User: Here is the target, a WSC domain-containing protein from Elysia marginata: MALWMGCYHSTGDADVFPNTGMVNLRSQIDWNLWKRVGHGEDIIKKCGEEALKKGVHNFGVEFYGECYFGNSPDYSQREVQTSDGCDQHCKWDVGGPDTMVIYNLVWDDRRKTQ

And here is the starting 83-residue minibinder: LKFFVVDKKINEKIIKLFEEKIKDLKGKKKRLLASKIGDKVIFYLEEIDKNGNGKIVAKLITKAKDVEKGENIKVESFEVIKN

Modelled complex:
């Protein structure tokens, strides 16, 4: 399960997820899907699948399809305010040019509930 | 790999379920956290103060299938967290 955490200002690859390496999926975007469902469904799922393979708890989607990964995202970045026309900042539940949407990858952790 | 996305819309629906149980949450800055255990999802509501400090104030248990559908999400358990 990938849980939407919020839309944040991000001015580069290191601001929220320092030293994580980026996976660029922008060439794989299905824009017709985004128009039909109202969000970046395919890209969010692909970034999440990559985060699963990496064994991390968080991923971010910047610039429509740039995936970043980590376990401790820096939430000290300024959250995008909704009153400022922010629909253009994170319109598709993914980040734009200077924004990132952060997701928490929630694992099935039955071992911790013994 | 089969998993599902809890998007902004579903996140807002879950927050509304917390607000139905605790009226004082209305108008406060809030964030969801979650854990998934088998066919259940445990949501935690974190209240964020003016300084950006968060504390968990409640938890809610529901079926993972209800969350995946994003409709008719049934609250199976609700608990206020004392801090």
């Amino acid at each position: 399960m990938a849980l939407w955490m919020g839309c944040y200002h991000s001015t580069g690859d290191a601001d929220v997820f320092p030293n994580t390496g980026m996976v660029n999926l922008r060439s794989q975007i299905d824009w017709n899907l985004w128009k039909r469902v109202g969000h970046g469904e395919d890209i969010i799922k692909k970034c999440g699948e990559e985060a699963l393979k990496k064994g991390v708890h968080n991923f971010g989607v910047e610039f429509y399809g740039e995936c970043y990964f980590g376990n401790s995202p820096d939430y000290s970045q300024r959250e995008v305010q909704t009153s400022d026309g922010c629909d253009q900042h994170c319109k598709w539940d993914v980040g734009g040019p200077d924004t990132m949407v952060i997701y928490n990858l929630v694992w099935d952790d039955r071992r911790k509930t013994q | 790999l089969k998993f599902f996305v809890v998007d902004k819309k579903i996140n807002e629906k879950i927050i509304k379920l917390f607000e139905e149980k605790i009226k004082d949450l209305k108008g406060k800055k809030k964030r969801l956290l979650a854990s998934k255990i088998g066919d259940k999802v445990i949501f935690y509501l974190e209240e964020i103060d003016k300084n950006g400090n968060g504390k968990i104030v409640a938890k809610l248990i529901t079926k993972a299938k209800d969350v995946e559908k994003g409709e008719n999400i049934k609250v199976e358990s609700f608990e206020v967290i004392k801090n």

Where do they meet?

Model: Binder F4 and V6 form backbone hydrogen bonds with the target's first strand, at A2 and W4. Binder F3 and V5 lie against a target helix around I44 and K45, while the binder's second strand runs past target L3 and M5 toward D108. All structures and binding outcomes here are computed predictions, with no assay behind them.

User: Is K8R with N11H expected to increase affinity for the target?

Model: Yes, an increase is expected. Both helix positions still touch target W4. H11 gives up asparagine's hydrogen bond to the W4 backbone, while R8 adds a salt bridge to target D87, plausibly through arginine's longer reach. Either edit could be responsible, and both enter the working design.

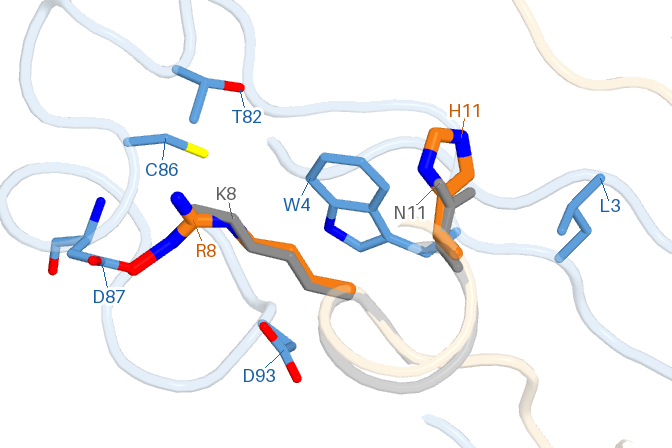
K8R and N11H near target W4, D87 and D93, with old side chains gray, new ones orange and target residues blue. Each close-up shows one of several predicted models, with close polar atoms joined by dashes; the text counts only contacts that most of the models share.

User: How do K2S and K36M affect recognition of the target?

Model: Predicted recognition improves, so both stay. Position 2 has no lasting contact either way. In the second strand, K36 has a salt bridge to target D108 and backbone bonding with D109; M36 trades these for packing against target M1 and V106. Covering those nonpolar side chains may be worth more than the charge pair.

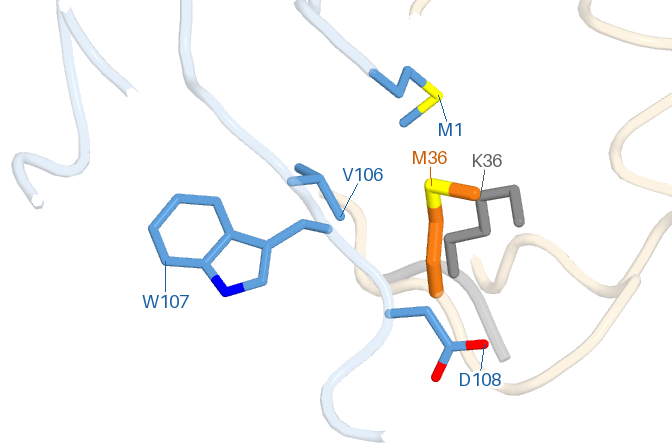
K36M beside target M1, V106 and D108.

User: Would D7E with L32D be a step backward?

Model: Yes, predicted binding worsens sharply, and no reliable pose emerges. E7 retains a negative charge in a loop near target D93. D32 puts another where leucine rests against target L3, probably a poor setting for a carboxylate. Neither is kept.

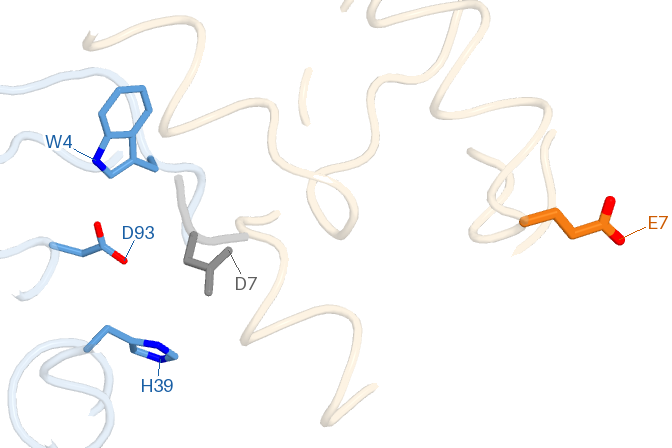
D7E laid onto the earlier design's pose, near target W4, H39 and D93.

User: What happens to binding if I introduce L1Y and L32A?

Model: Predicted binding drops steeply, ruling the pair out. Position 1 stays free of steady contacts. In the second strand, A32 only grazes target L3 and M5, where leucine fits against L3. Lost nonpolar packing is a likely cause, though L1Y may contribute.

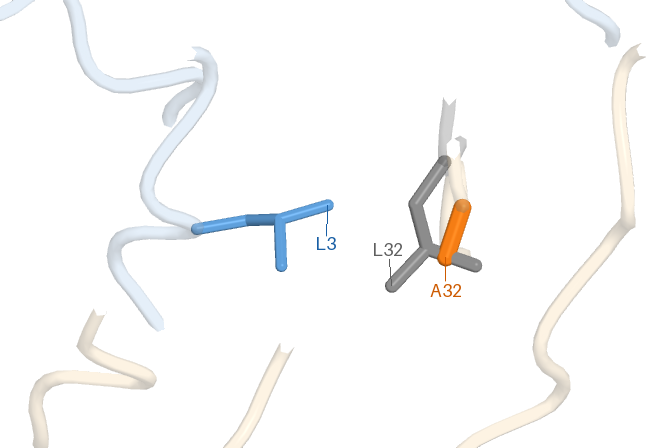
L32A next to target L3.

User: Give me a call on R8M with L33W: keep, cut, or indifferent?

Model: Indifferent; predicted binding is flat, so the working design stands. M8 still touches target W4 but loses arginine's links to D87 and the S83 backbone. W33 reaches target M5, Y75 and N104, whereas leucine hardly meets the target. A loss and a gain may be cancelling.

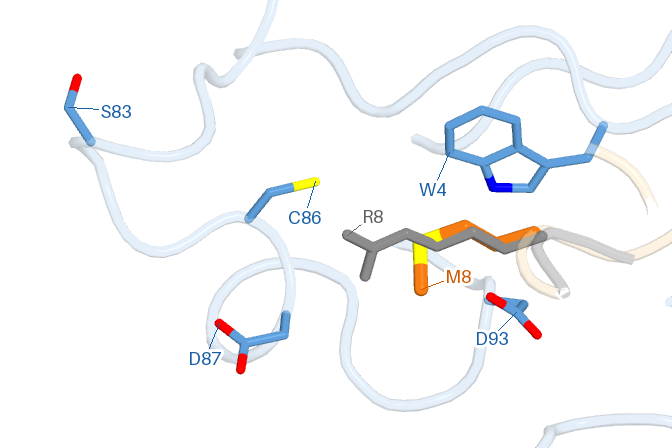
R8M among target W4, S83 and D87.

User: What's the binding outcome of R8K with A34L?

Model: A predicted reduction, so neither stays. K8 keeps target W4 and D87 but loses the S83 hydrogen bond. In the second strand, L34 presses against target M1, L3 and V106, which alanine only brushes. More contact need not mean a better fit: leucine may crowd the interface.

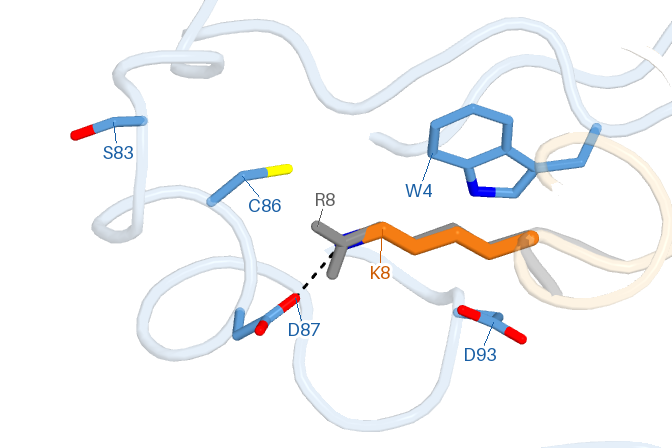
R8K among target W4, S83 and D87.

User: Is L1Y with F4V expected to increase affinity?

Model: No; a large decrease is expected, and both are dropped. Y1 again finds no stable partner. V4 preserves phenylalanine's contact with target M1 and backbone pairing with A2, so the contacts don't explain the loss. The smaller side chain may cover M1 less well.

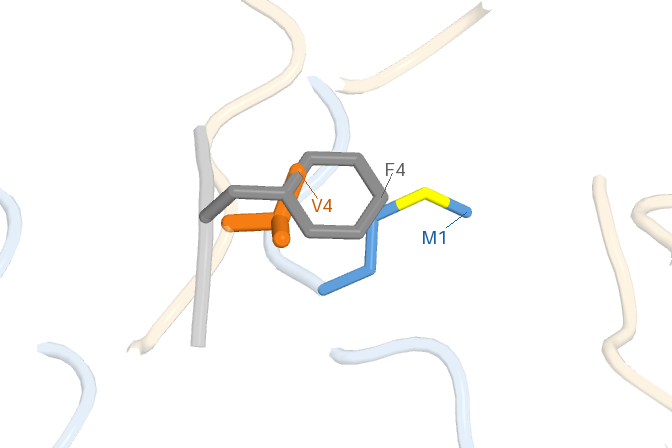
F4V beside target M1.

User: What do F4M and A34V do for recognition?

Model: Predicted recognition suffers badly, so both go. M4 keeps the same partners, target M1 and A2. V34 makes fuller contact than alanine with target M1, L3 and V106, but binder M36 loses V106. Extra bulk at 34 might disturb its neighbour, or the missing ring at 4 might matter.

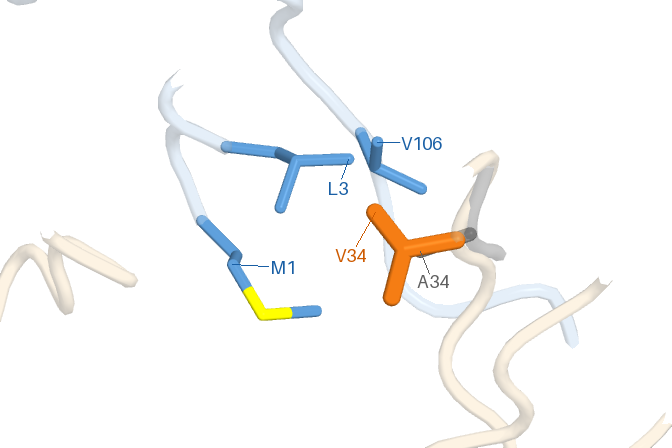
A34V facing target M1, L3 and V106.

User: Would R8Y with S35E be a step backward?

Model: No, in the predictions it is more like standing still, and neither is adopted. Y8 lies against target W4 and C86, perhaps making up for arginine's lost bonds to S83 and D87. Strand position 35 only skims target V106, as serine or glutamate.

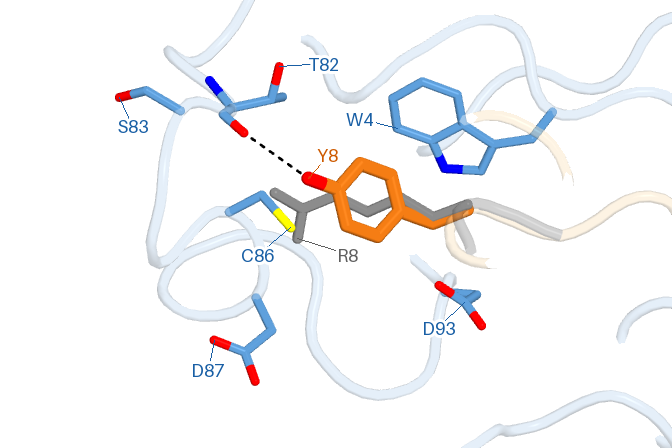
R8Y near target W4, C86 and D87.

User: And if I introduce E12A and D24E?

Model: Predicted binding stays put, as does the working design. Neither helix position 12 nor loop position 24 holds a contact with the target before or after, which fits the flat result.

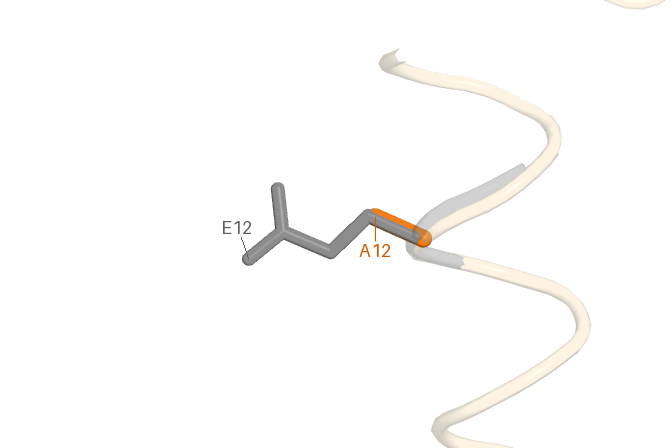
E12A, with no target residue close enough to draw.

User: Keep, cut, or indifferent on F4M with L32M?

Model: Cut; predicted binding worsens. M4 retains target M1 and A2, but binder F3 loses M1. M32 merely brushes target L3 and M5 in place of leucine's packing on L3. Methionine is nonpolar too, so shape probably matters here.

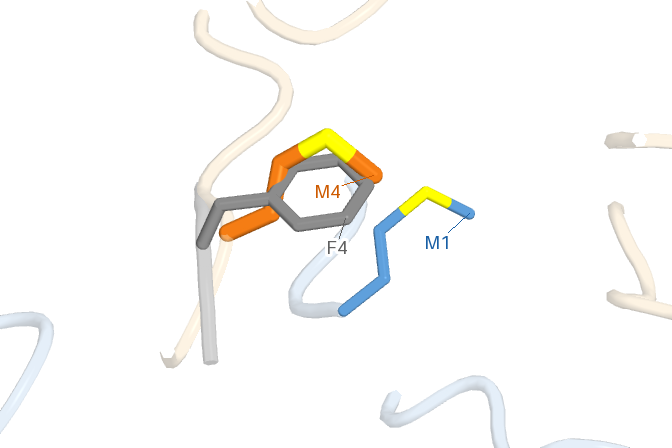
F4M beside target M1.

User: What's the outcome of V5M with V41F?

Model: A large predicted reduction, so both are discarded. Binder position 5 still meets target I44, and position 41, in the third strand, still meets target M1. However, binder F3 and M36 both lose M1, and M36 loses V106, suggesting that the larger side chains disrupt the surrounding fit.

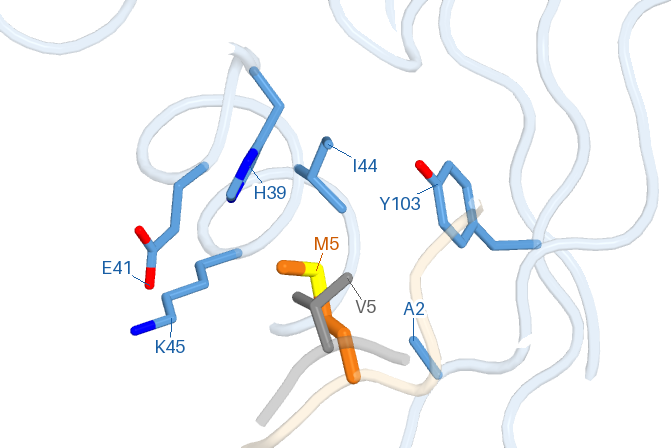
V5M near target I44, K45 and Y103.

User: Is F4V with V41F expected to increase affinity?

Model: No; a large decrease is expected, and neither is retained. Both positions still touch target M1, but binder F3 no longer does. Moving the aromatic ring from 4 to 41 apparently fails to rebuild the cluster around M1.

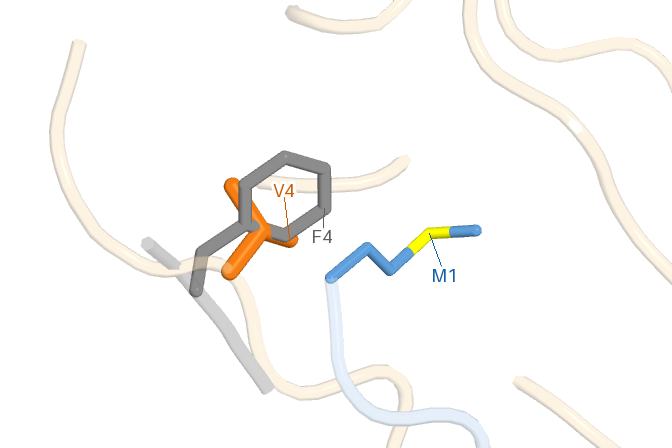
F4V against target M1.

User: Help me understand the effect of V6S with R8A on recognition.

Model: Predicted recognition suffers greatly, so the pair is rejected. S6 keeps hydrogen bonds to target A2 and W4 and contact with L3, but loses valine's packing on M1. A8 touches target W4 without reaching S83 or D87. Strand pairing seems to need side-chain support.

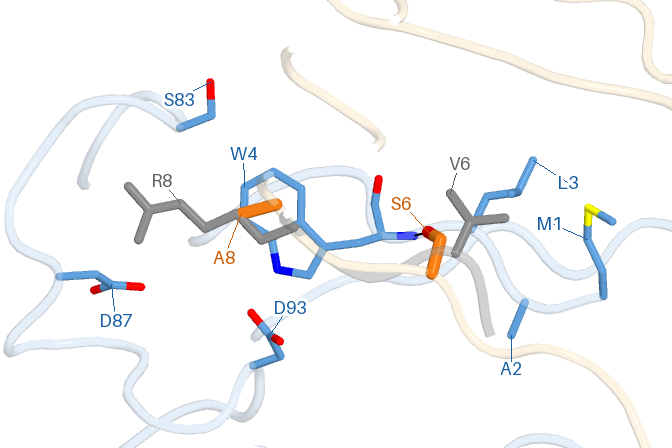
V6S and R8A near target M1, L3, W4 and D87.

User: Would R31L with A34Q set the binder back?

Model: Yes, predicted binding worsens greatly, and both are set aside. Position 31 shifts from target M5 to L3, and polar Q34 loses even alanine's light contact with that nonpolar patch. Binder K29 loses its salt bridge to target E79, and M36 loses V106, suggesting that the second strand sits differently.

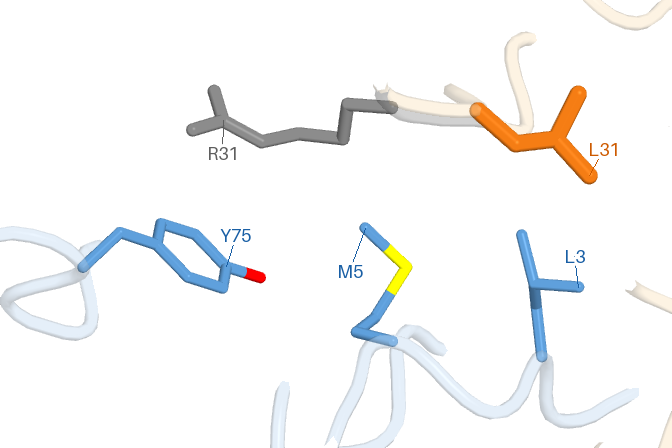
R31L near target L3, M5 and Y75.

User: I'm planning F3W with F4V. What happens to binding?

Model: Predicted binding decreases, so neither carries forward. Loop residue F3 nestles among target M1, A2, K45, G48, L52 and L105, whereas W3 touches only K45 and E49. Tryptophan may be too large for that niche. V4 keeps target M1 and A2 but could share the blame.

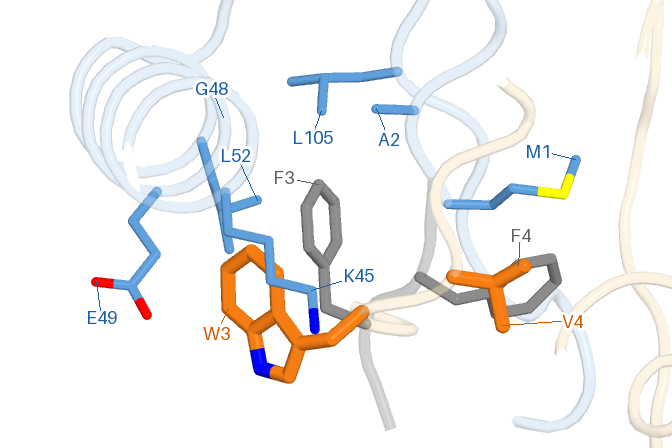
F3W and F4V near target M1, K45, E49 and L105.

User: Your call on R8E with A34F?

Model: Cut; predicted binding worsens. E8 keeps target W4, loses S83 and D87, and brings a negative charge near D93, where repulsion is likely. F34 reaches target M1, L3 and N104, but the binder's K29 bridge to E79 and M36 contact with V106 disappear.

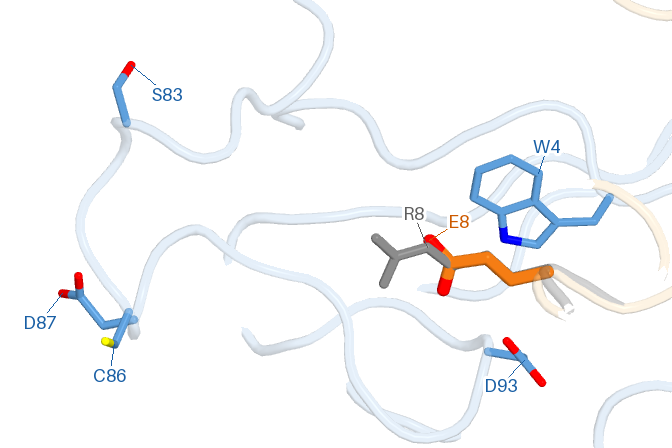
R8E near target W4, D87 and D93.

User: What's the binding outcome of D7P with S35E?

Model: A predicted improvement, and both join the working design. Proline removes the negative charge near target D93, rests against H39 and may stiffen the loop. Binder R8 gains target C86 and a backbone hydrogen bond to D93, and binder F43 reaches target M1. E35 still only grazes target V106, so D7P is the likelier contributor, though it is never tested alone.

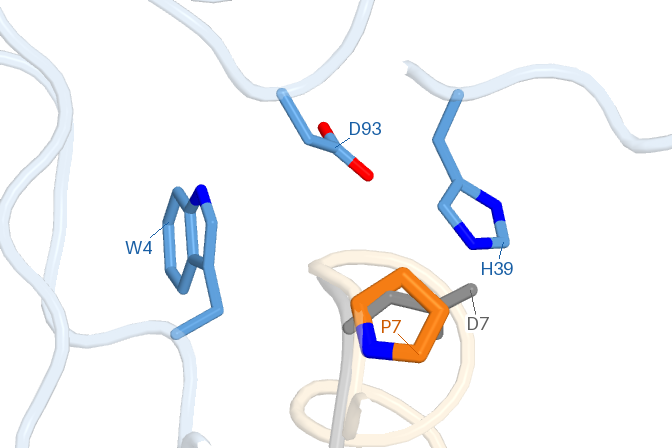
D7P near target W4, H39 and D93.

User: Is H11L with I37K expected to increase affinity?

Model: No; a decrease is expected, so both are left out. In the working design, H11 now hydrogen-bonds to the target W4 backbone. L11 touches target L3 and W4, but its side chain cannot make that bond, and binder R8 loses its bond to D93. K37, like isoleucine, hardly reaches target D108 and forms no salt bridge.

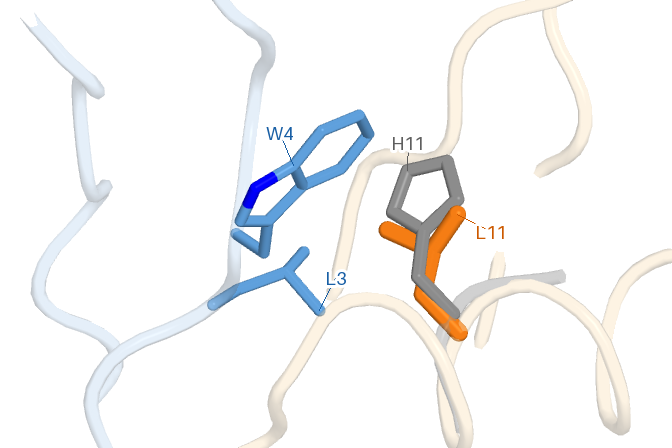
H11L beside target L3 and W4.

User: Which design comes out best, and what does this target want?

Model: The best carries K2S, D7P, K8R, N11H, S35E and K36M, and is predicted to bind far better than the start, with a confidently modelled interface: LSFFVVPRKIHEKIIKLFEEKIKDLKGKKKRLLAEMIGDKVIFYLEEIDKNGNGKIVAKLITKAKDVEKGENIKVESFEVIKN

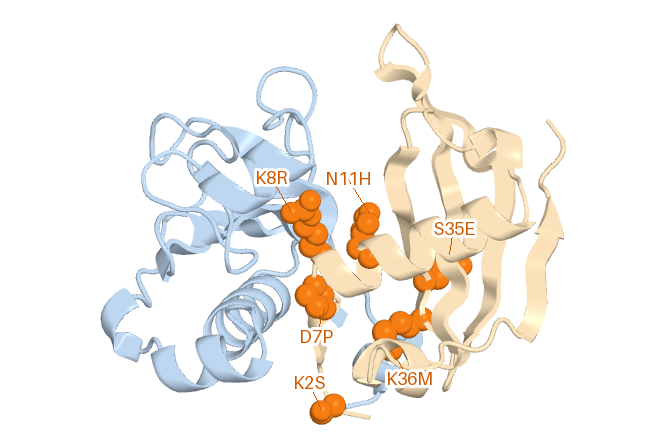
The whole final complex, target pale blue and binder pale orange, with side chains that differ from the start as orange spheres.

Because the edits come in pairs, individual preferences are inferences. The predictions favor strand pairing through binder F4 and V6, supported by closely fitted nonpolar side chains: F4, V6, M36 and V41 around target M1, L32 on target L3, and F3 and V5 against the target helix. Position 34 fares best as a small alanine.

Near target W4, they favor uncharged proline at binder position 7, a hydrogen-bonding side chain such as histidine at 11, and arginine at 8 reaching target D87, although methionine and tyrosine at 8 are tolerated in the pairs tried. They disfavor negative charge near target D93, replacing F4 or L32, polar substitutions facing target M1 and L3, and extra bulk at binder positions 3, 5, 34 and 41.